Researcher: This site on an HTH marR-type domain-containing protein sets arginines close to acidic residues, with aromatic rings alongside. A binder has to accommodate both kinds of charge while covering nonpolar surface. Ours is a nanobody, numbered sequentially rather than by an antibody scheme.

The target is: MSASESTLPESDESTASWDDVRDLPPSAKLVAKVLEYNETLTQSQLADETLLPPRTVRYALNRLEEEGAVDSRFSFSDARKRLYTLAIEE

The starting nanobody is: EVQLQESGGGLVQAGGSLRLSCAASGSVSSIYYAGWYRQAPGKQREVVAVINLRGRADYVDSVKGRFTISRDNAKNTVYLQMNSLKPEDTAVYYCNVDVNPYYPSWEWGKGTLVTVSS

Modeller: All the structures and binding effects here come from computation, and only experiments could confirm them.

Researcher: What does D98R do in the binder's CDR3?

Modeller: It is predicted to impair binding greatly. Binder Asp98 forms a salt bridge with Arg58 on a target helix. Arginine would put like charges together there, a likely cause, although the variant has no reliable modelled pose.

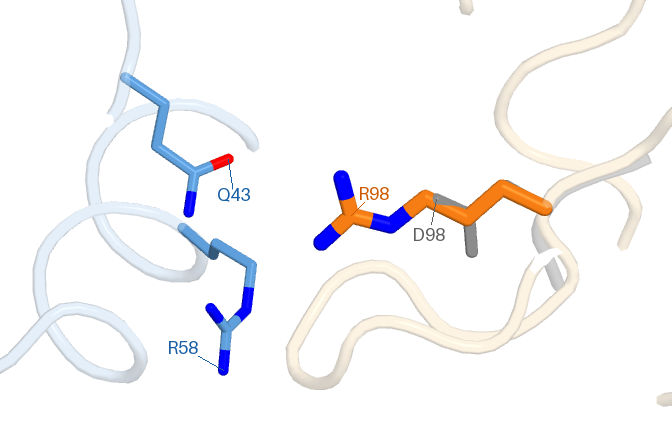
D98R is shown with target Gln43 and Arg58, with the old side chain gray, the new one orange and target residues blue. The close-ups each come from a single predicted structure, whose polar contacts are dashed; only those that persist from model to model count as bonds in the text.

Researcher: And Y33D, in CDR1?

Modeller: Predicted binding is about the same, so the parent sequence stays. Binder Tyr33 hydrogen-bonds to target Asn62, Glu65 and Tyr84 and lies against Arg82. Aspartate trades those hydrogen bonds for a salt bridge with Arg82, while sitting near the negative Glu65. The gain and the costs may cancel.

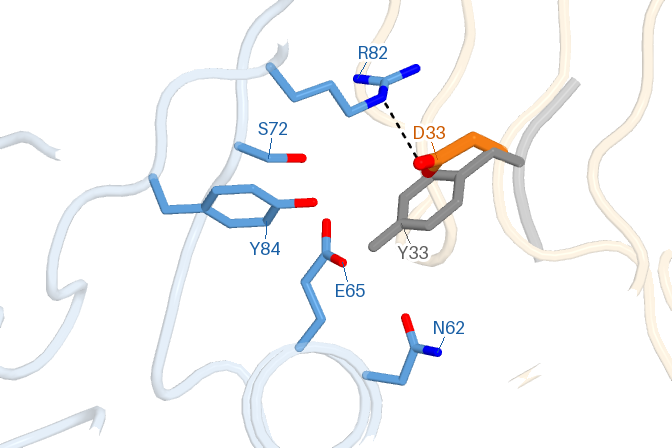
Y33D is shown with target Asn62, Glu65, Arg82 and Tyr84.

Researcher: How does N52K+D98K fare?

Modeller: It is a far poorer predicted binder. In CDR2, binder Asn52 hydrogen-bonds to target Glu65, Asp71 and Ser72, including the serine's backbone. A long lysine probably cannot reproduce that compact network, and Lys98 would face target Arg58 with a like charge. The pose is uncertain, and the two effects cannot be separated.

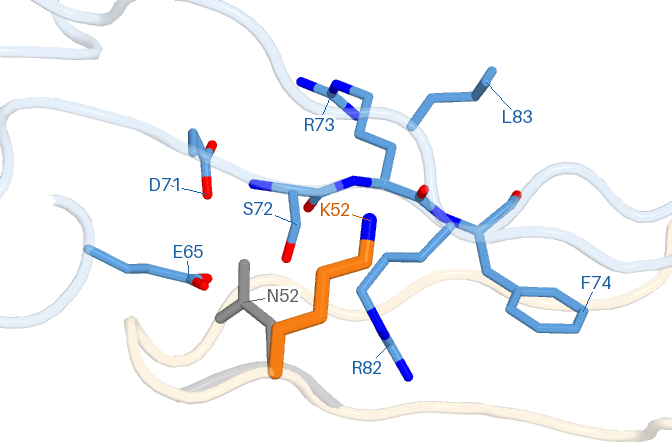
N52K is overlaid on the earlier pose, near target Glu65, Asp71 and Ser72.

Researcher: What about R54K+D58F, both in CDR2?

Modeller: The pair is computed to be unfavorable. Binder Arg54 rests on target Glu65 and Gly68. Binder Asp58 touches target Arg73, Phe74 and Phe76, with a salt bridge to Arg73 and a hydrogen bond to the Phe74 backbone. Lysine keeps the charge at 54, whereas phenylalanine adds bulk and can make neither polar bond. With no dependable structure, either change could be responsible.

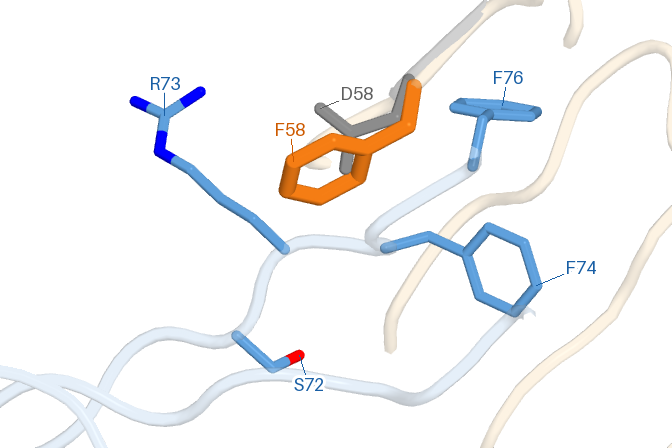
D58F is overlaid on the earlier pose, beside target Arg73, Phe74 and Phe76.

Researcher: What happens with N100W+Y102M in CDR3?

Modeller: This step is predicted to impair binding. The backbone of binder Asn100 hydrogen-bonds to target Arg58, and binder Tyr102 lies against target Tyr59. A bulky tryptophan might shift the loop, or methionine might fit the ring less well, but the variant's placement is too uncertain to tell.

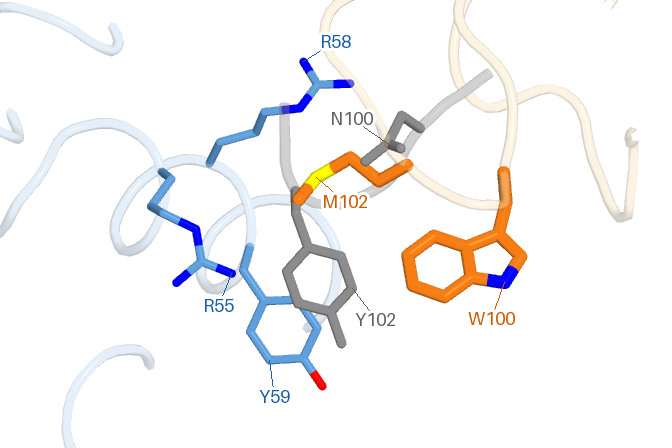
N100W+Y102M is overlaid on the earlier pose, with target Arg55, Arg58 and Tyr59.

Researcher: And Y102L alone?

Modeller: It is computed to be roughly neutral and is not kept. Leucine still contacts target Tyr59, although neighboring binder Tyr103 loses its packing against target Arg55. This suggests that a nonpolar side chain can serve at 102 without being aromatic.

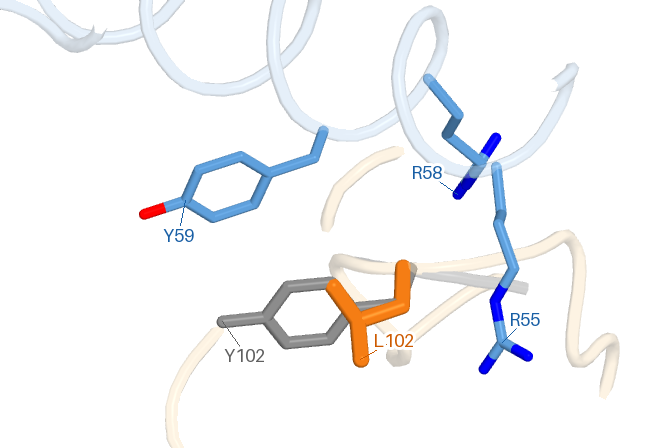
Y102L is shown with target Arg55, Arg58 and Tyr59.

Researcher: What does D98S give?

Modeller: A poorer predicted binder, with no well-defined pose. Serine is small and neutral, so it removes the salt bridge to target Arg58 without adding a positive charge. The penalty is smaller than with arginine, suggesting that losing the attraction costs something and reversing the charge costs more.

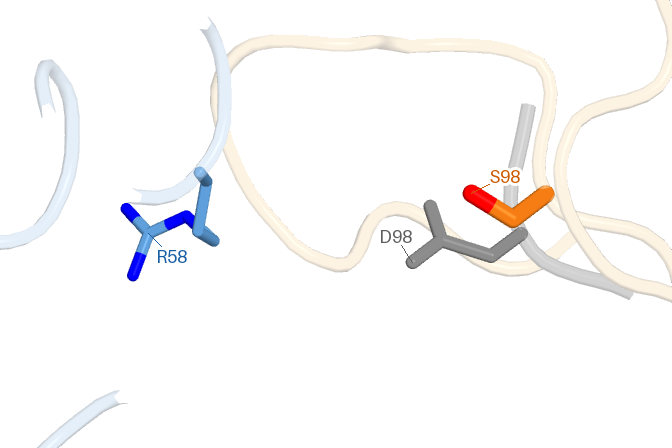
D98S is shown beside target Arg58.

Researcher: How about D98T+Y103R?

Modeller: That is computed to be strongly unfavorable. Threonine cannot keep the salt bridge of binder Asp98. Binder Tyr103 packs against and hydrogen-bonds to target Arg55, while its backbone bonds to target Arg58, so an arginine here would bring positive charge toward both. Repulsion may compound the lost bridge, though no trustworthy pose shows it.

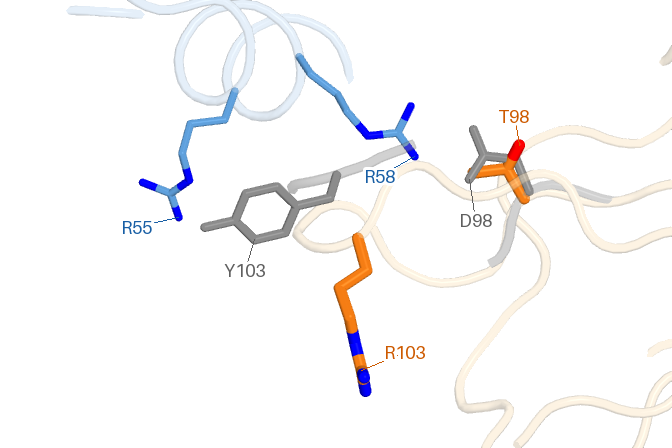
D98T+Y103R is overlaid on the earlier pose, with target Arg55 and Arg58.

Researcher: What is the effect of L53Y in CDR2?

Modeller: Predicted binding hardly moves, and leucine stays. Binder Leu53 lies against target Glu65 and Glu66. Tyrosine keeps only the Glu66 contact, while binder Arg54 gains a salt bridge to target Asp71. The loop seems to exchange one contact for another.

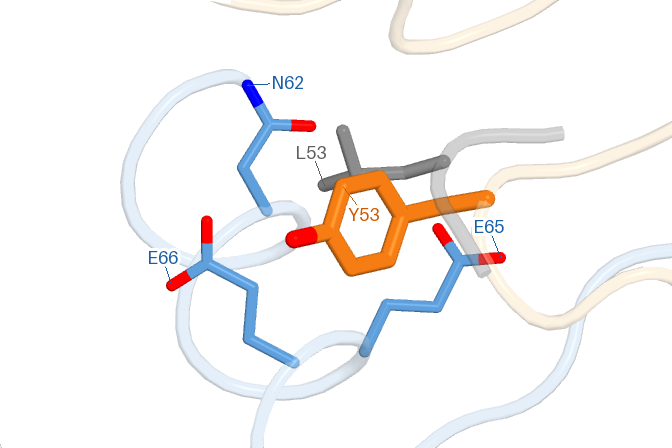
L53Y is shown with target Asn62, Glu65 and Glu66.

Researcher: And V50K+D58I, also in CDR2?

Modeller: Together they make a much poorer predicted binder, which cannot be placed with confidence. Binder Val50 sits against Phe74 on a target strand, where burying a lysine's charge could be costly. Isoleucine at binder position 58 also puts a branched, nonpolar group where aspartate bonds to target Arg73 and the Phe74 backbone. This step isolates neither effect.

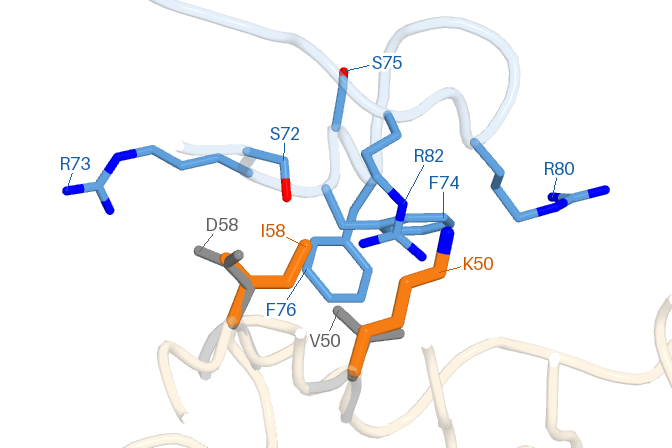
V50K+D58I is overlaid on the earlier pose, near target Arg73, Phe74 and Phe76.

Researcher: What does Y32N do in CDR1?

Modeller: It leaves predicted binding essentially unchanged, so the parent sequence is still the starting one. Binder Tyr32 rests on target Asn62, whereas asparagine only grazes Asn62 and Arg58. Binder Asn52 and Pro104 gain packing on target Glu65 and Arg58 respectively, and binder Leu53 loses target Glu66. The ring appears dispensable in this setting.

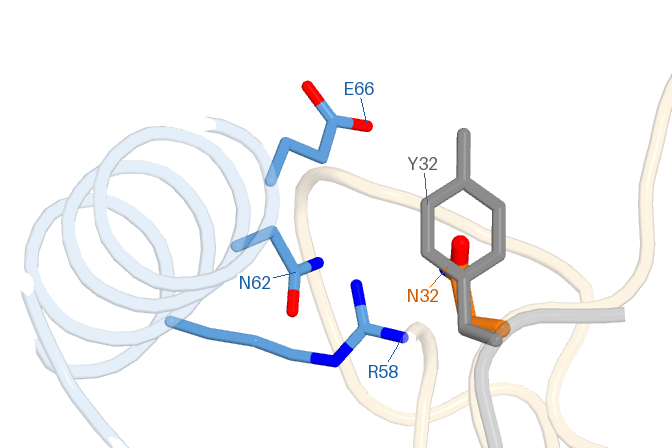
Y32N is shown with target Arg58, Asn62 and Glu66.

Researcher: What about S30R+P104D?

Modeller: It is predicted to improve binding and becomes the parent sequence. In CDR1, binder Ser30 has no consistent contact, but arginine reaches target Glu66 to form a salt bridge. In CDR3, binder Pro104 only brushes target Arg58, while aspartate forms a salt bridge with it. Both put an opposite charge beside a charged target residue, which plausibly explains the gain, though neither can be credited alone.

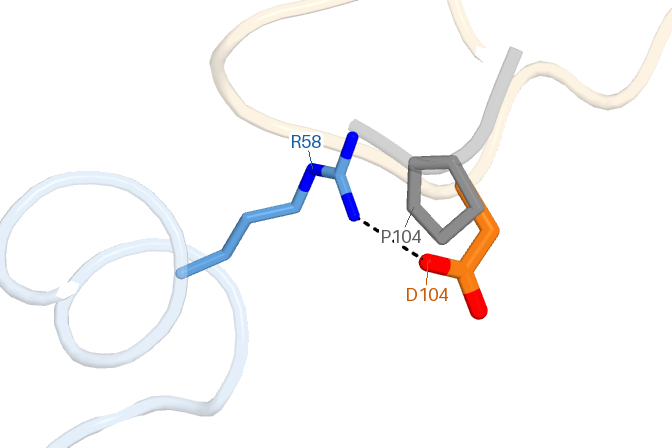
P104D is shown beside target Arg58.

Researcher: How does Y33D behave on this parent sequence?

Modeller: Here it is computed to be unfavorable, and tyrosine is retained. Binder Tyr33 now hydrogen-bonds to target Glu65 and Tyr84 and packs against Glu65 and Arg82. Aspartate again pairs with Arg82 while lying near the like-charged Glu65. The trade brings no predicted gain in either background, but the contacts do not clearly explain why it costs more here.

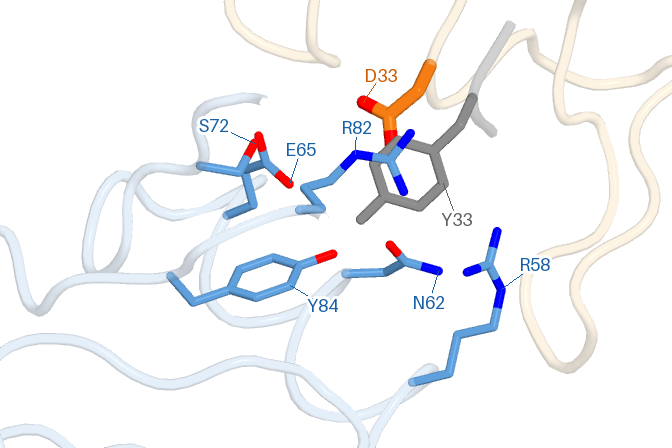
Y33D is shown with target Glu65, Arg82 and Tyr84.

Researcher: And D58G in CDR2?

Modeller: It is a far better predicted binder and is carried forward. In the parent sequence, binder Asp58 touches target Arg73, Phe74 and Phe76 and bonds to the Phe74 backbone, but no longer has its salt bridge. Glycine makes no lasting contact itself. Instead, binder Tyr33 and Asn52 gain packing on target Phe74, and the binder's framework Val47 moves from target Phe74 and Phe76 to Ala79. Removing the side chain may let the surfaces settle together differently. That would fit the poorer predictions with bulky phenylalanine or isoleucine here, although each came with another change.

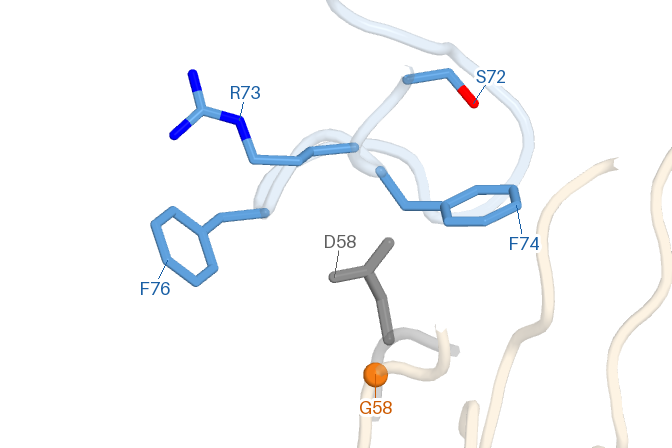
D58G is shown with target Ser72, Arg73, Phe74 and Phe76.

Researcher: What follows from D98N+N100T?

Modeller: The pair is predicted to impair binding severely. Binder Asp98 loses its salt bridge to target Arg58, position 100 loses its backbone hydrogen bond to the same residue, and neither replacement holds a steady contact. Elsewhere, binder Val47 and Val50 gain target Phe76, binder Asn52 loses target Phe74, and binder Arg54 swaps a bond to the target's Glu66 backbone for a salt bridge with Asp71. Asparagine resembles aspartate without the charge, so this agrees with a need for an acid at 98, though N100T may contribute.

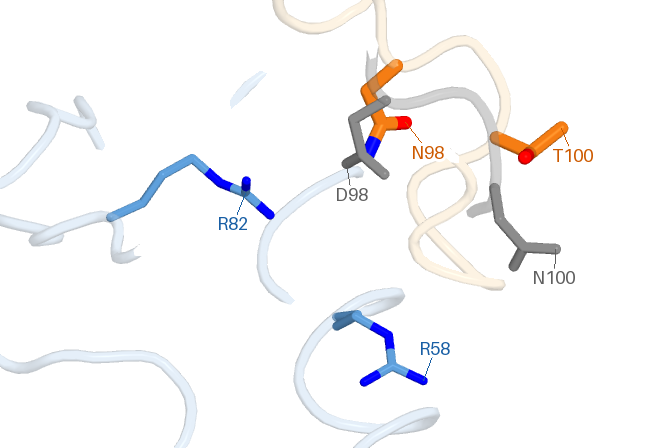
D98N+N100T is shown with target Arg58 and Arg82.

Researcher: What does N52K do by itself?

Modeller: It is computed to be highly unfavorable, leaving no convincing pose. Binder Asn52 hydrogen-bonds to target Glu65, Asp71 and Ser72 and now also touches Phe74. Two nearby acids might seem to invite lysine, but a short amide can both donate and accept hydrogen bonds, while the longer lysine only donates. Geometry probably matters more than charge here.

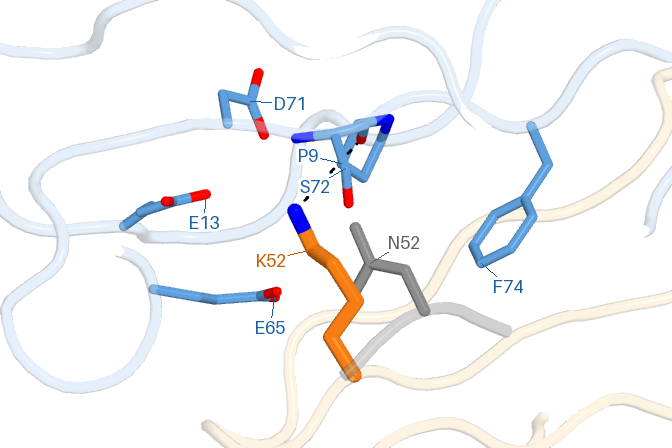
N52K is shown with target Glu65, Asp71, Ser72 and Phe74.

Researcher: And Y32D+R54E?

Modeller: That gives a much poorer predicted binder, with an unresolved placement, and is not kept. Binder Tyr32 contacts target Asn62, while binder Arg54 lies on target Glu65 and Gly68 and hydrogen-bonds to the Glu66 backbone. Adding two acids near this acidic stretch probably causes repulsion, but their separate shares are unknown.

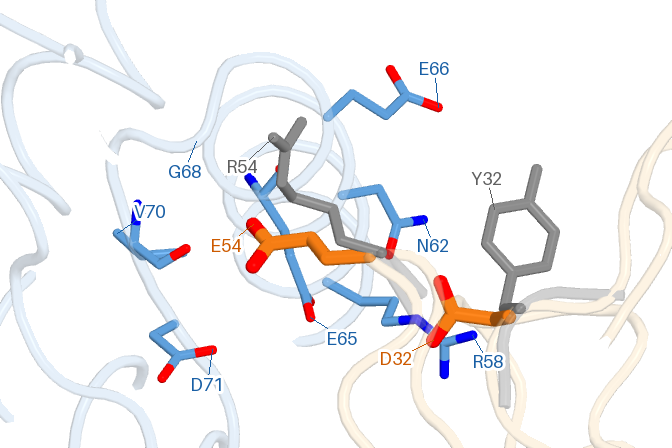
Y32D+R54E is overlaid on the earlier pose, near target Asn62, Glu65, Glu66 and Gly68.

Researcher: Which design comes out best overall?

Modeller: The one carrying S30R+D58G+P104D. It is a far better predicted binder than the start, with a confidently modelled interface.

Its sequence is: EVQLQESGGGLVQAGGSLRLSCAASGSVSRIYYAGWYRQAPGKQREVVAVINLRGRAGYVDSVKGRFTISRDNAKNTVYLQMNSLKPEDTAVYYCNVDVNPYYDSWEWGKGTLVTVSS

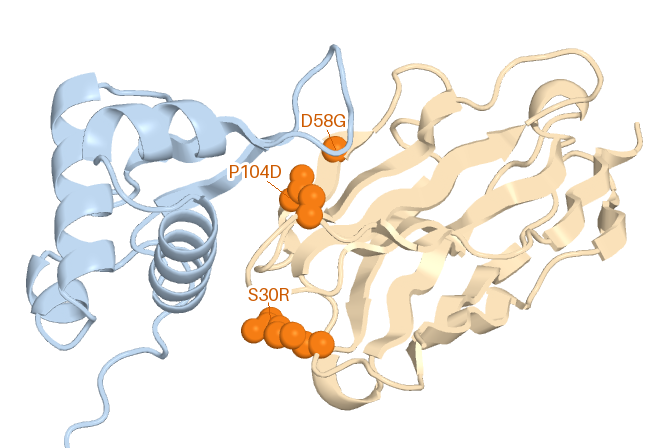
The whole final complex is shown with the target pale blue, the binder pale orange and the side chains that differ from the start as orange spheres.

Researcher: What does this target want from a binder?

Modeller: The predictions favor matching charge patch by patch. On the basic side, they favor acids at binder positions 98 and 104: both pair with target Arg58, and Asp104 also reaches target Arg82 in the final design. On the acidic side, binder Arg30 and Arg56 pair with target Glu66 and Asp71, with binder Arg54 alongside.

Between these patches, they favor neutral hydrogen-bonding side chains, namely the compact amide of binder Asn52 and the phenol of Tyr33. Both join nonpolar Val50 around target Phe74, and glycine at binder position 58 appears to make room for that arrangement. Binder positions 32, 53 and 102 are more forgiving, accepting asparagine, tyrosine and leucine respectively in the starting background.

The clearest things to avoid are removing or reversing the charge of binder Asp98 and putting lysine at 52. Less certainly, because the evidence comes from paired changes, the predictions also disfavor bulk at binder position 58, positive charge at 50 or 103, and acids at 32 and 54.